# Mutating a minibinder against DNA gyrase inhibitor

Target, DNA gyrase inhibitor: MNLRIVDLPSTQVAFLRYTGPYGPALGDFWRDVFIPWLQANQLDGPTCYGVGLDDPTTTPPEQCRYDACVEVPAGFVAGGPASMTTLPGGRYAIADFRGHARDIGEAWMNMCRQWVPEQHLQFDARPGFERYLPGSRTDPETGLFSCELCVAVR

Starting binder: MRMTLDELRSELRSLRFALIFMAFAIDVEDLPPGSPLDRKLRGQFADIEAEFFATLAEFEKQEAEQ

Backbone model:
Amino acid sequence: MNLRIVDLPSTQVAFLRYTGPYGPALGDFWRDVFIPWLQANQLDGPTCYGVGLDDPTTTPPEQCRYDACVEVPAGFVAGGPASMTTLPGGRYAIADFRGHARDIGEAWMNMCRQWVPEQHLQFDARPGFERYLPGSRTDPETGLFSCELCVAVR
Amino acid sequence: MRMTLDELRSELRSLRFALIFMAFAIDVEDLPPGSPLDRKLRGQFADIEAEFFATLAEFEKQEAEQ
């Protein structure tokens, strides 16, 4: 896994919010709601983001929020179920991930508990997220996929 | 060896991110309950959770001392 420190610009996104347990229903939300919405709006090319907003240890599962986001150009006006926000710019620690869904939890643990602290950086209040670059895809036969694990640092 | 409030905040954020994304991975994978991988991942989650609450307790203690 390749760790790097990058200054990211602020990013304008359109997003659909999932509310509910983090789990299989969130995967269903991506497949059945977010991806079709991207396609219907000709937004299936740009970078996407997955942003978990609530701590499952202190938030009831039915109240946990997750934003599935796609980068949009300046002046884009979201319609229908979508909302707009800006993901904060600034310094991020970013690690490349490639693996299966079962592997990403340990990758996040290693990033947050080992790799970032070893750089003598501190975690910032800005949200962490998974970043899905254009051209990313899940291999349908193996379930193998790639994304970037991103946390705000200072 | 005593962490500052700022360092404790950073530690809590680190633990929280690990808990959020690890919980997502465990639940999305929908592993057979009690399988070797399920037990490993849930054990790792429980360890981080314990560390989170210990760190939170220390943060609250120091905050009250301010």
């Amino acid at each position: 896994m390749n760790l790097r420190i990058v200054d990211l610009p602020s990013t304008q996104v359109a997003f659909l919010r999932y509310t509910g347990p983090y789990g299989p229903a969130l995967g269903d939300f991506w497949r059945d709601v977010f991806i079709p919405w991207l396609q219907a709006n000709q937004l299936d090319g740009p970078t996407c983001y997955g942003v978990g907003l609530d701590d499952p240890t202190t938030t009831p599962p039915e109240q946990c929020r997750y934003d599935a986001c796609v980068e949009v150009p300046a002046g884009f006006v979201a319609g229908g179920p979508a909302s707009m926000t800006t993901l904060p710019g600034g310094r991020y620690a970013i690690a490349d991930f490639r693996g299966h869904a079962r592997d990403i939890g340990e990758a996040w643990m290693n990033m947050c508990r080992q790799w970032v602290p070893e750089q003598h950086l501190q975690f910032d209040a800005r949200p962490g997220f998974e970043r899905y670059l254009p051209g990313s895809r899940t291999d349908p036969e193996t379930g193998l996929f790639s994304c970037e694990l991103c946390v705000a640092v200072r | 060896m005593r962490m500052t409030l700022d360092e404790l905040r950073s530690e809590l954020r680190s633990l929280r991110f690990a808990l959020i994304f690890m919980a997502f991975a465990i639940d999305v994978e929908d592993l057979p309950p009690g399988s070797p991988l399920d037990r490993k991942l849930r054990g790792q989650f429980a360890d981080i959770e314990a560390e989170f609450f210990a760190t939170l307790a220390e943060f609250e203690k120091q905050e009250a001392e301010q």

All structures and binding changes here are computed predictions, not measurements.

## 1. E11Y+D27M

Both mutations remove acids from helix 1 of the starting binder, our first baseline, which has no reliable placement on the target. Is predicted binding tighter or looser?

Result: Looser. The mutant is not reliably placed either, so contacts cannot explain why.

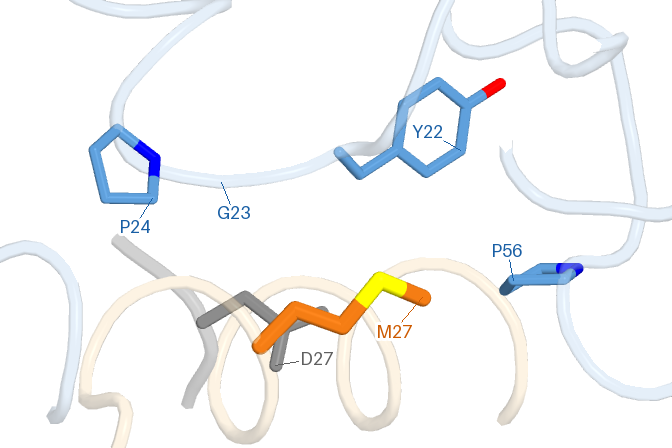
D27M near target Y22, P24 and P56, with the old side chain gray, the new one orange and target residues blue. Only one of the repeated predictions is pictured each time, with dashes for its possible hydrogen bonds; only those that persist from model to model count as bonds in the text.

## 2. Q44M+F45Y

These helix 2 neighbors have no established contacts. Is the mutant predicted to be better, worse or tied?

Result: Worse. Replacing an amide and adding a hydroxyl leaves the placement unresolved.

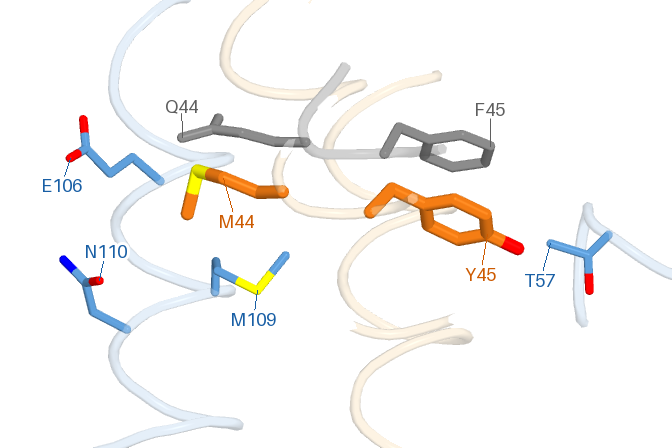
Q44M+F45Y near target T57, E106 and M109.

## 3. A25G+E29A

Two helix 1 residues with unknown partners shrink. Relative to the baseline, should we expect a tighter or looser binder?

Result: Looser, in the model. No clear interface emerges, and glycine may destabilize the helix.

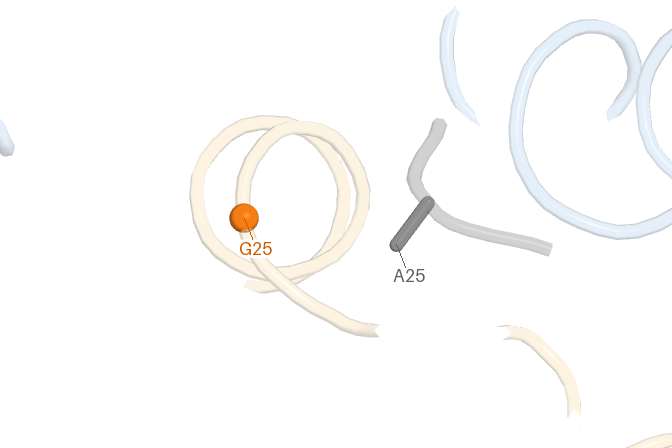
A25G, with the old binder laid onto the new pose and no target residue close enough to draw.

## 4. F21Y+A25G

The same glycine now accompanies an added hydroxyl on binder F21, whose contacts are also undefined. Tighter or looser predicted binding?

Result: Looser. The binder's position remains uncertain, as does the cause.

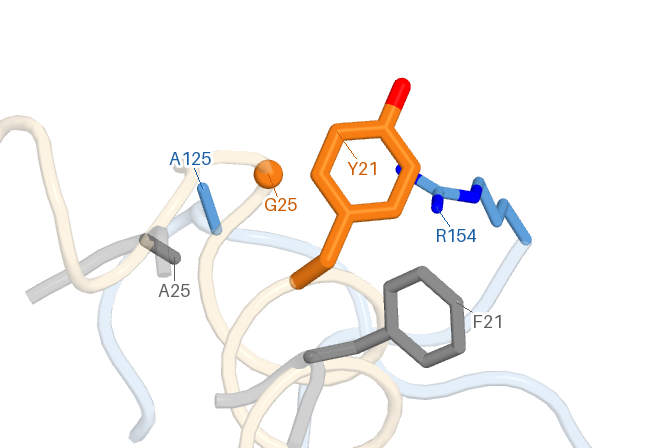
F21Y+A25G near target A125 and R154, with the old binder laid onto the new pose.

## 5. F17N+D27G

Helix 1 loses a ring and an acid, neither with known partners. Tag the prediction: better, worse or tie?

Result: Far better, and this becomes the baseline. The binder now has a defined position, with its N17 grazing target C112, F123, G128 and V151, and its G27 brushing target Y22, G23 and P24. Such light contacts suggest relief from obstructive bulk or charge, though either mutation could be responsible.

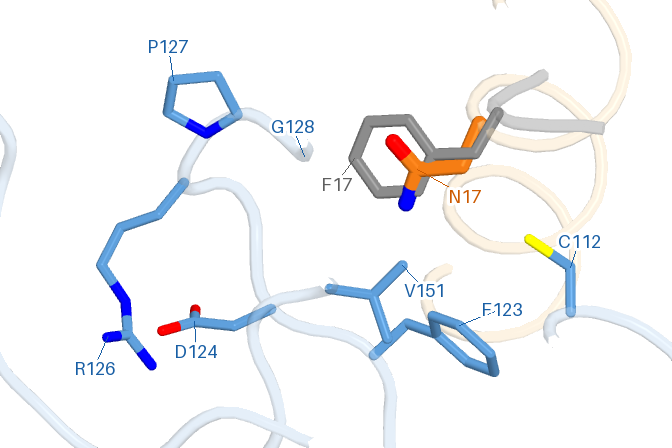
F17N near target C112, F123, G128 and V151.

## 6. L19I+A25I

In helix 1, L19 rests against target D55 and T57, and A25 against target I104. Is the mutant modelled as tighter or looser than the baseline?

Result: Far looser, with no dependable predicted placement. Isoleucine branches close to the backbone and may fit poorly at either site.

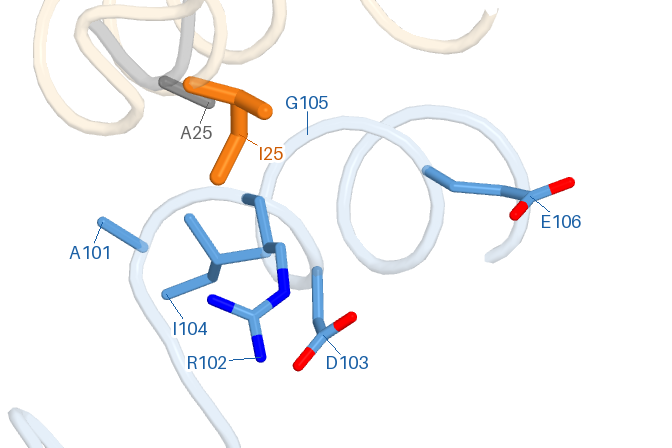
A25I laid onto the earlier pose, near target R102, I104 and G105.

## 7. E11D+F52L

Binder E11 forms a salt bridge with target R113, while F52 in helix 2 skims target D55 and T58. Tighter or looser predicted binding after shrinking both?

Result: Far looser. The model no longer settles on an interface. Aspartate keeps the charge but may lack the reach, although F52L could also contribute.

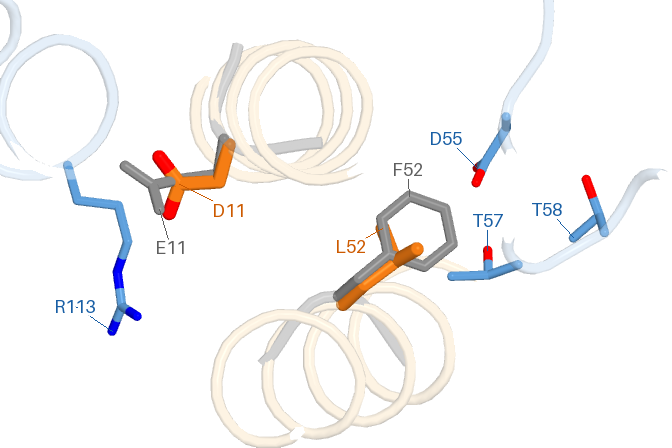
E11D+F52L with target D55, T58 and R113.

## 8. S14Y+E29Y

Binder S14 hydrogen-bonds to target R113 and the C112 backbone, and touches F123. Binder E29 lies against target R102 and bonds to its backbone. Is the prediction better, worse or a tie?

Result: Far worse. The placement becomes uncertain, plausibly because bulky rings disrupt these close polar contacts.

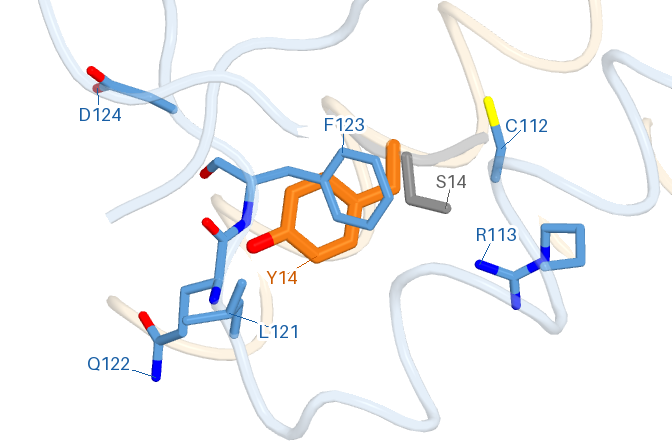
S14Y laid onto the earlier pose, near target C112, R113 and F123.

## 9. F24I+E51D

F24 in helix 1 contacts target Y22, L26, G52 and Y66, while E51 in helix 2 forms a salt bridge with target R113. Should this mutant bind more tightly or loosely than the baseline?

Result: More tightly, by prediction, and both mutations carry forward. Binder I24 keeps those partners except G52, and D51 scarcely reaches R113. Binder F21 now meets target G52, and binder V28 meets target L26. The smaller residue at 24 may let its neighbors settle closer.

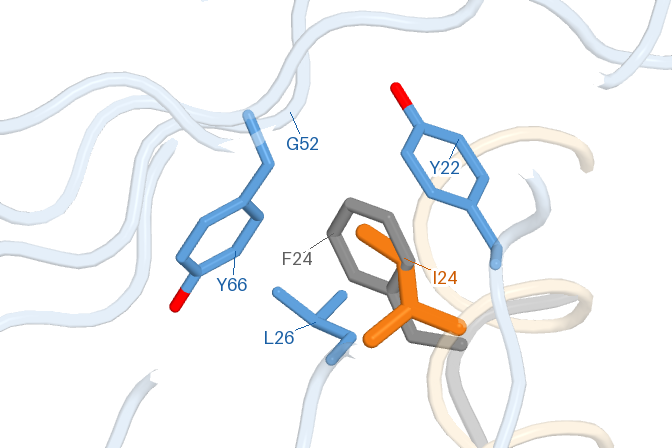
F24I among target Y22, L26, G52 and Y66.

## 10. S14I+F53S

Binder S14 hydrogen-bonds to target C112 and R113, and F53 in helix 2 covers target T57 and T58. Does predicted binding tighten or loosen?

Result: It loosens greatly. The binder shifts, its I14 meeting target M109 and C112 while its S53 finds no steady partner. Some new packing appears, but binder S10 loses its packing on target Q122, and binder R13 its hold on target F123. Losing the hydroxyl, the ring or both probably unseats the binder.

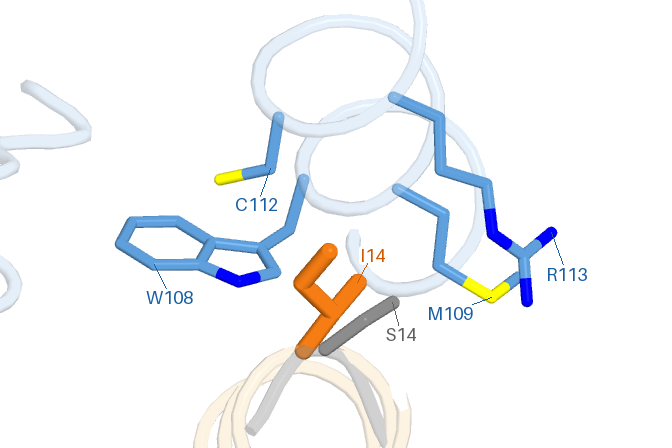
S14I near target M109, C112 and R113, with the old binder laid onto the new pose.

## 11. N17I+E29D

Binder N17 makes only glancing contacts, while E29 lies against target A101 and R102. Better, worse or tie in the model?

Result: Tie, so the baseline stays. Binder I17 packs against target W108, C112 and V151, and D29 keeps the glutamate's contacts. Binder F53 loses target T57, perhaps offsetting the gain. Position 17 apparently need not be polar.

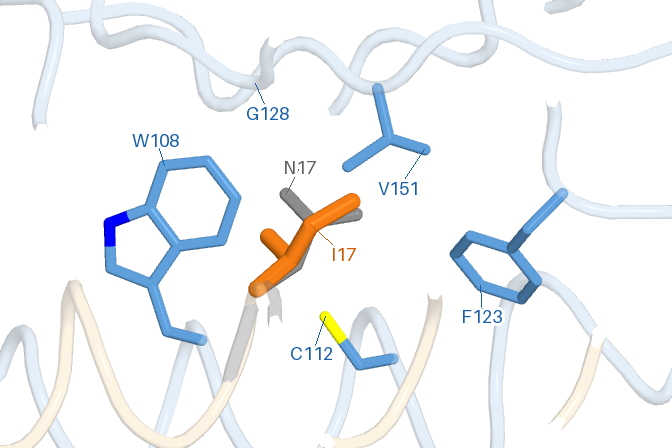
N17I beside target W108, C112 and V151.

## 12. S10Q+L19Q

Binder S10 touches target Q122 and bonds to the F123 backbone; binder L19 leans on target D55 and T57. Is predicted binding tighter or looser than the baseline's?

Result: Far looser. Q10 preserves the serine's contacts and Q19 adds hydrogen bonds to D55 and T57, but binder F21, F45 and I48 lose target G52, T57 and M109, respectively. The new bonds seem not to repay the lost packing and the cost of stripping water from an amide.

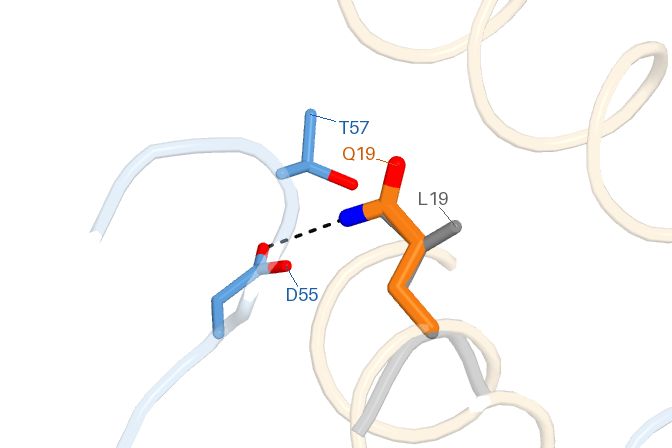
L19Q beside target D55 and T57.

## 13. V28K+I48A

Binder V28 touches target L26, and I48 in helix 2 sits against target M109 and R113. Tighter or looser predicted binding?

Result: Looser. K28 only grazes target G23 and Y132, and A48 retains just M109. Binder F21 also loses target G52, and binder Q44 loses M109. Both mutations give up hydrophobic packing, a likely cause.

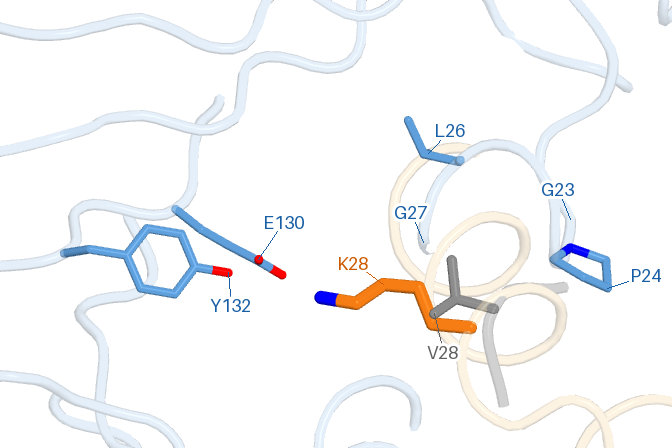
V28K near target G23, L26 and Y132.

## 14. F21L+K40R

Binder F21 nestles among target G52, W108, G128, F129 and E130, while K40 in helix 2 forms a salt bridge with target E106. Which prediction fits: better, worse or tie?

Result: Far worse. L21 reaches only W108, and R40 has no lasting contact. Leucine probably cannot fill the ring's space, and the lost salt bridge may add to the cost.

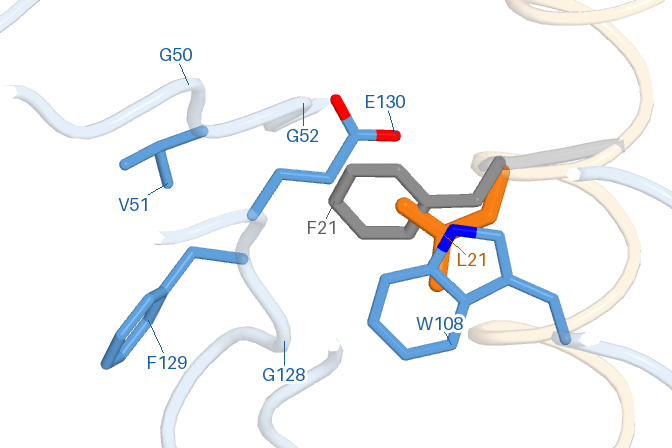
F21L among target G52, W108, F129 and E130.

## 15. A25Q+I48A

Binder A25 touches target I104, and binder I48 spans target M109 and R113. Against the baseline, is this a tighter or looser binder in the model?

Result: Far looser, as predicted here, although Q25 hydrogen-bonds to the backbone of target A101, R102 and G105. A48 keeps only M109, and binder F21 and Q44 lose the same contacts as in mutant 13. That repetition points toward I48A without isolating it.

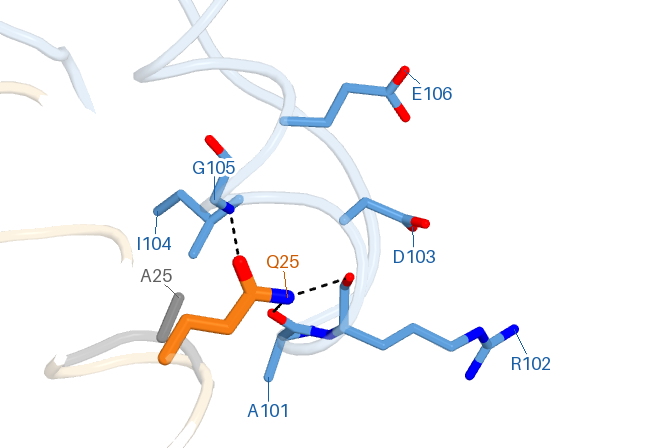
A25Q near target A101, R102, I104 and G105.

## 16. R13Y+A25H

Binder R13 lies along target F123, D124 and A125, bonding to the F123 backbone but approaching the like-charged R154. Binder A25 meets target I104. Tighter or looser predicted binding?

Result: Neither, really, and the baseline stays. Y13 keeps the packing but sheds both the hydrogen bond and the repulsion. H25 keeps I104 and bonds to target E130. Gains and losses, here and elsewhere along helix 1, appear to cancel.

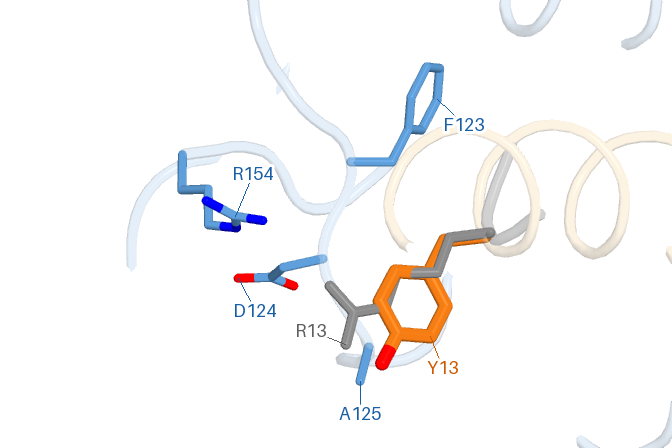
R13Y beside target F123, D124, A125 and R154.

## 17. A23L+Q44M

Binder A23 abuts target P56, and binder Q44 hydrogen-bonds to target E106 while touching M109. Is the computed outcome better, worse or a tie?

Result: Far worse, with no trustworthy placement. Leucine may crowd the target loop, and methionine cannot replace the amide's bond to E106; either could matter.

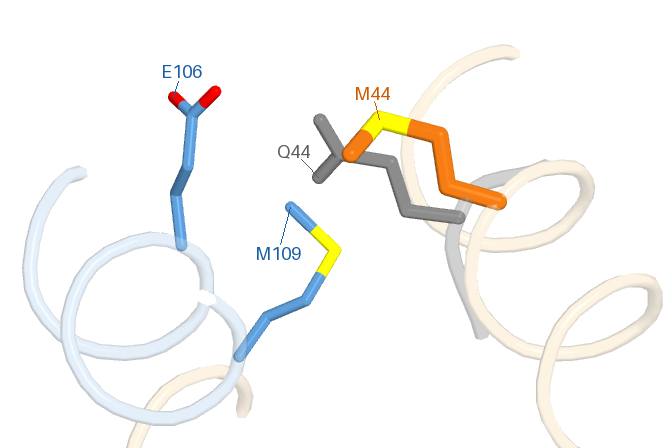
Q44M laid onto the earlier pose, near target E106 and M109.

## 18. A25V+G27S

Binder A25 contacts target I104, and binder G27 skims target Y22, G23 and P24. Is the mutant expected to bind more tightly or loosely than the baseline?

Result: Much more loosely, in the model. V25 adds target G105 and S27 brushes only P24, while binder V28 and D30 lose target L26 and P24. Size at 25 is an unlikely sole cause, since histidine is tolerated in mutant 16. Branching there, or a side chain at 27, may displace the helix end.

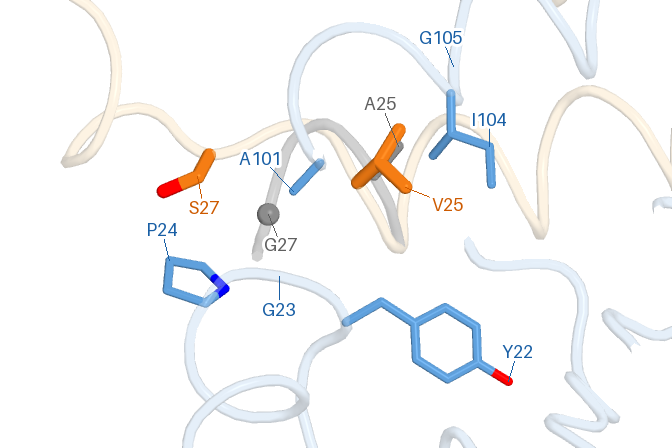
A25V+G27S near target Y22, P24, I104 and G105.

## What the target wants

The best predicted design is mutant 9, which carries F17N+F24I+D27G+E51D and ranks far above the start.

Its sequence: MRMTLDELRSELRSLRNALIFMAIAIGVEDLPPGSPLDRKLRGQFADIEADFFATLAEFEKQEAEQ

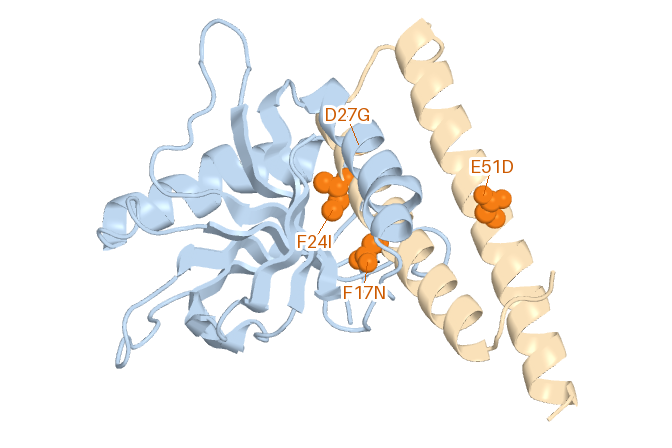
The final complex, with the target pale blue, the binder pale orange and side chains that differ from the start as orange spheres.

Because mutations come in pairs, preferences at single positions are inferences. The predictions favor a hydrophobic face on binder helix 1: aromatic F21 against target W108 and F129, aliphatic I24 and V28 at target L26, and L19 at target D55 and T57. Helix 2 adds I48 against target M109 and R113, and F53 against target T57 and T58.

Around this face, they favor polar groups of suitable reach: a small S14 hydroxyl and an E11 acid at target R113, and binder K40 and Q44 at target E106. They also favor little bulk at binder positions 23 and 27, and something smaller than phenylalanine at 17. Binder position 13 appears more permissive, and the salt bridge from 51 dispensable.

The predictions argue against bulk at binder position 14, branching near the backbone at 25, and trading hydrophobic packing for extra hydrogen bonds.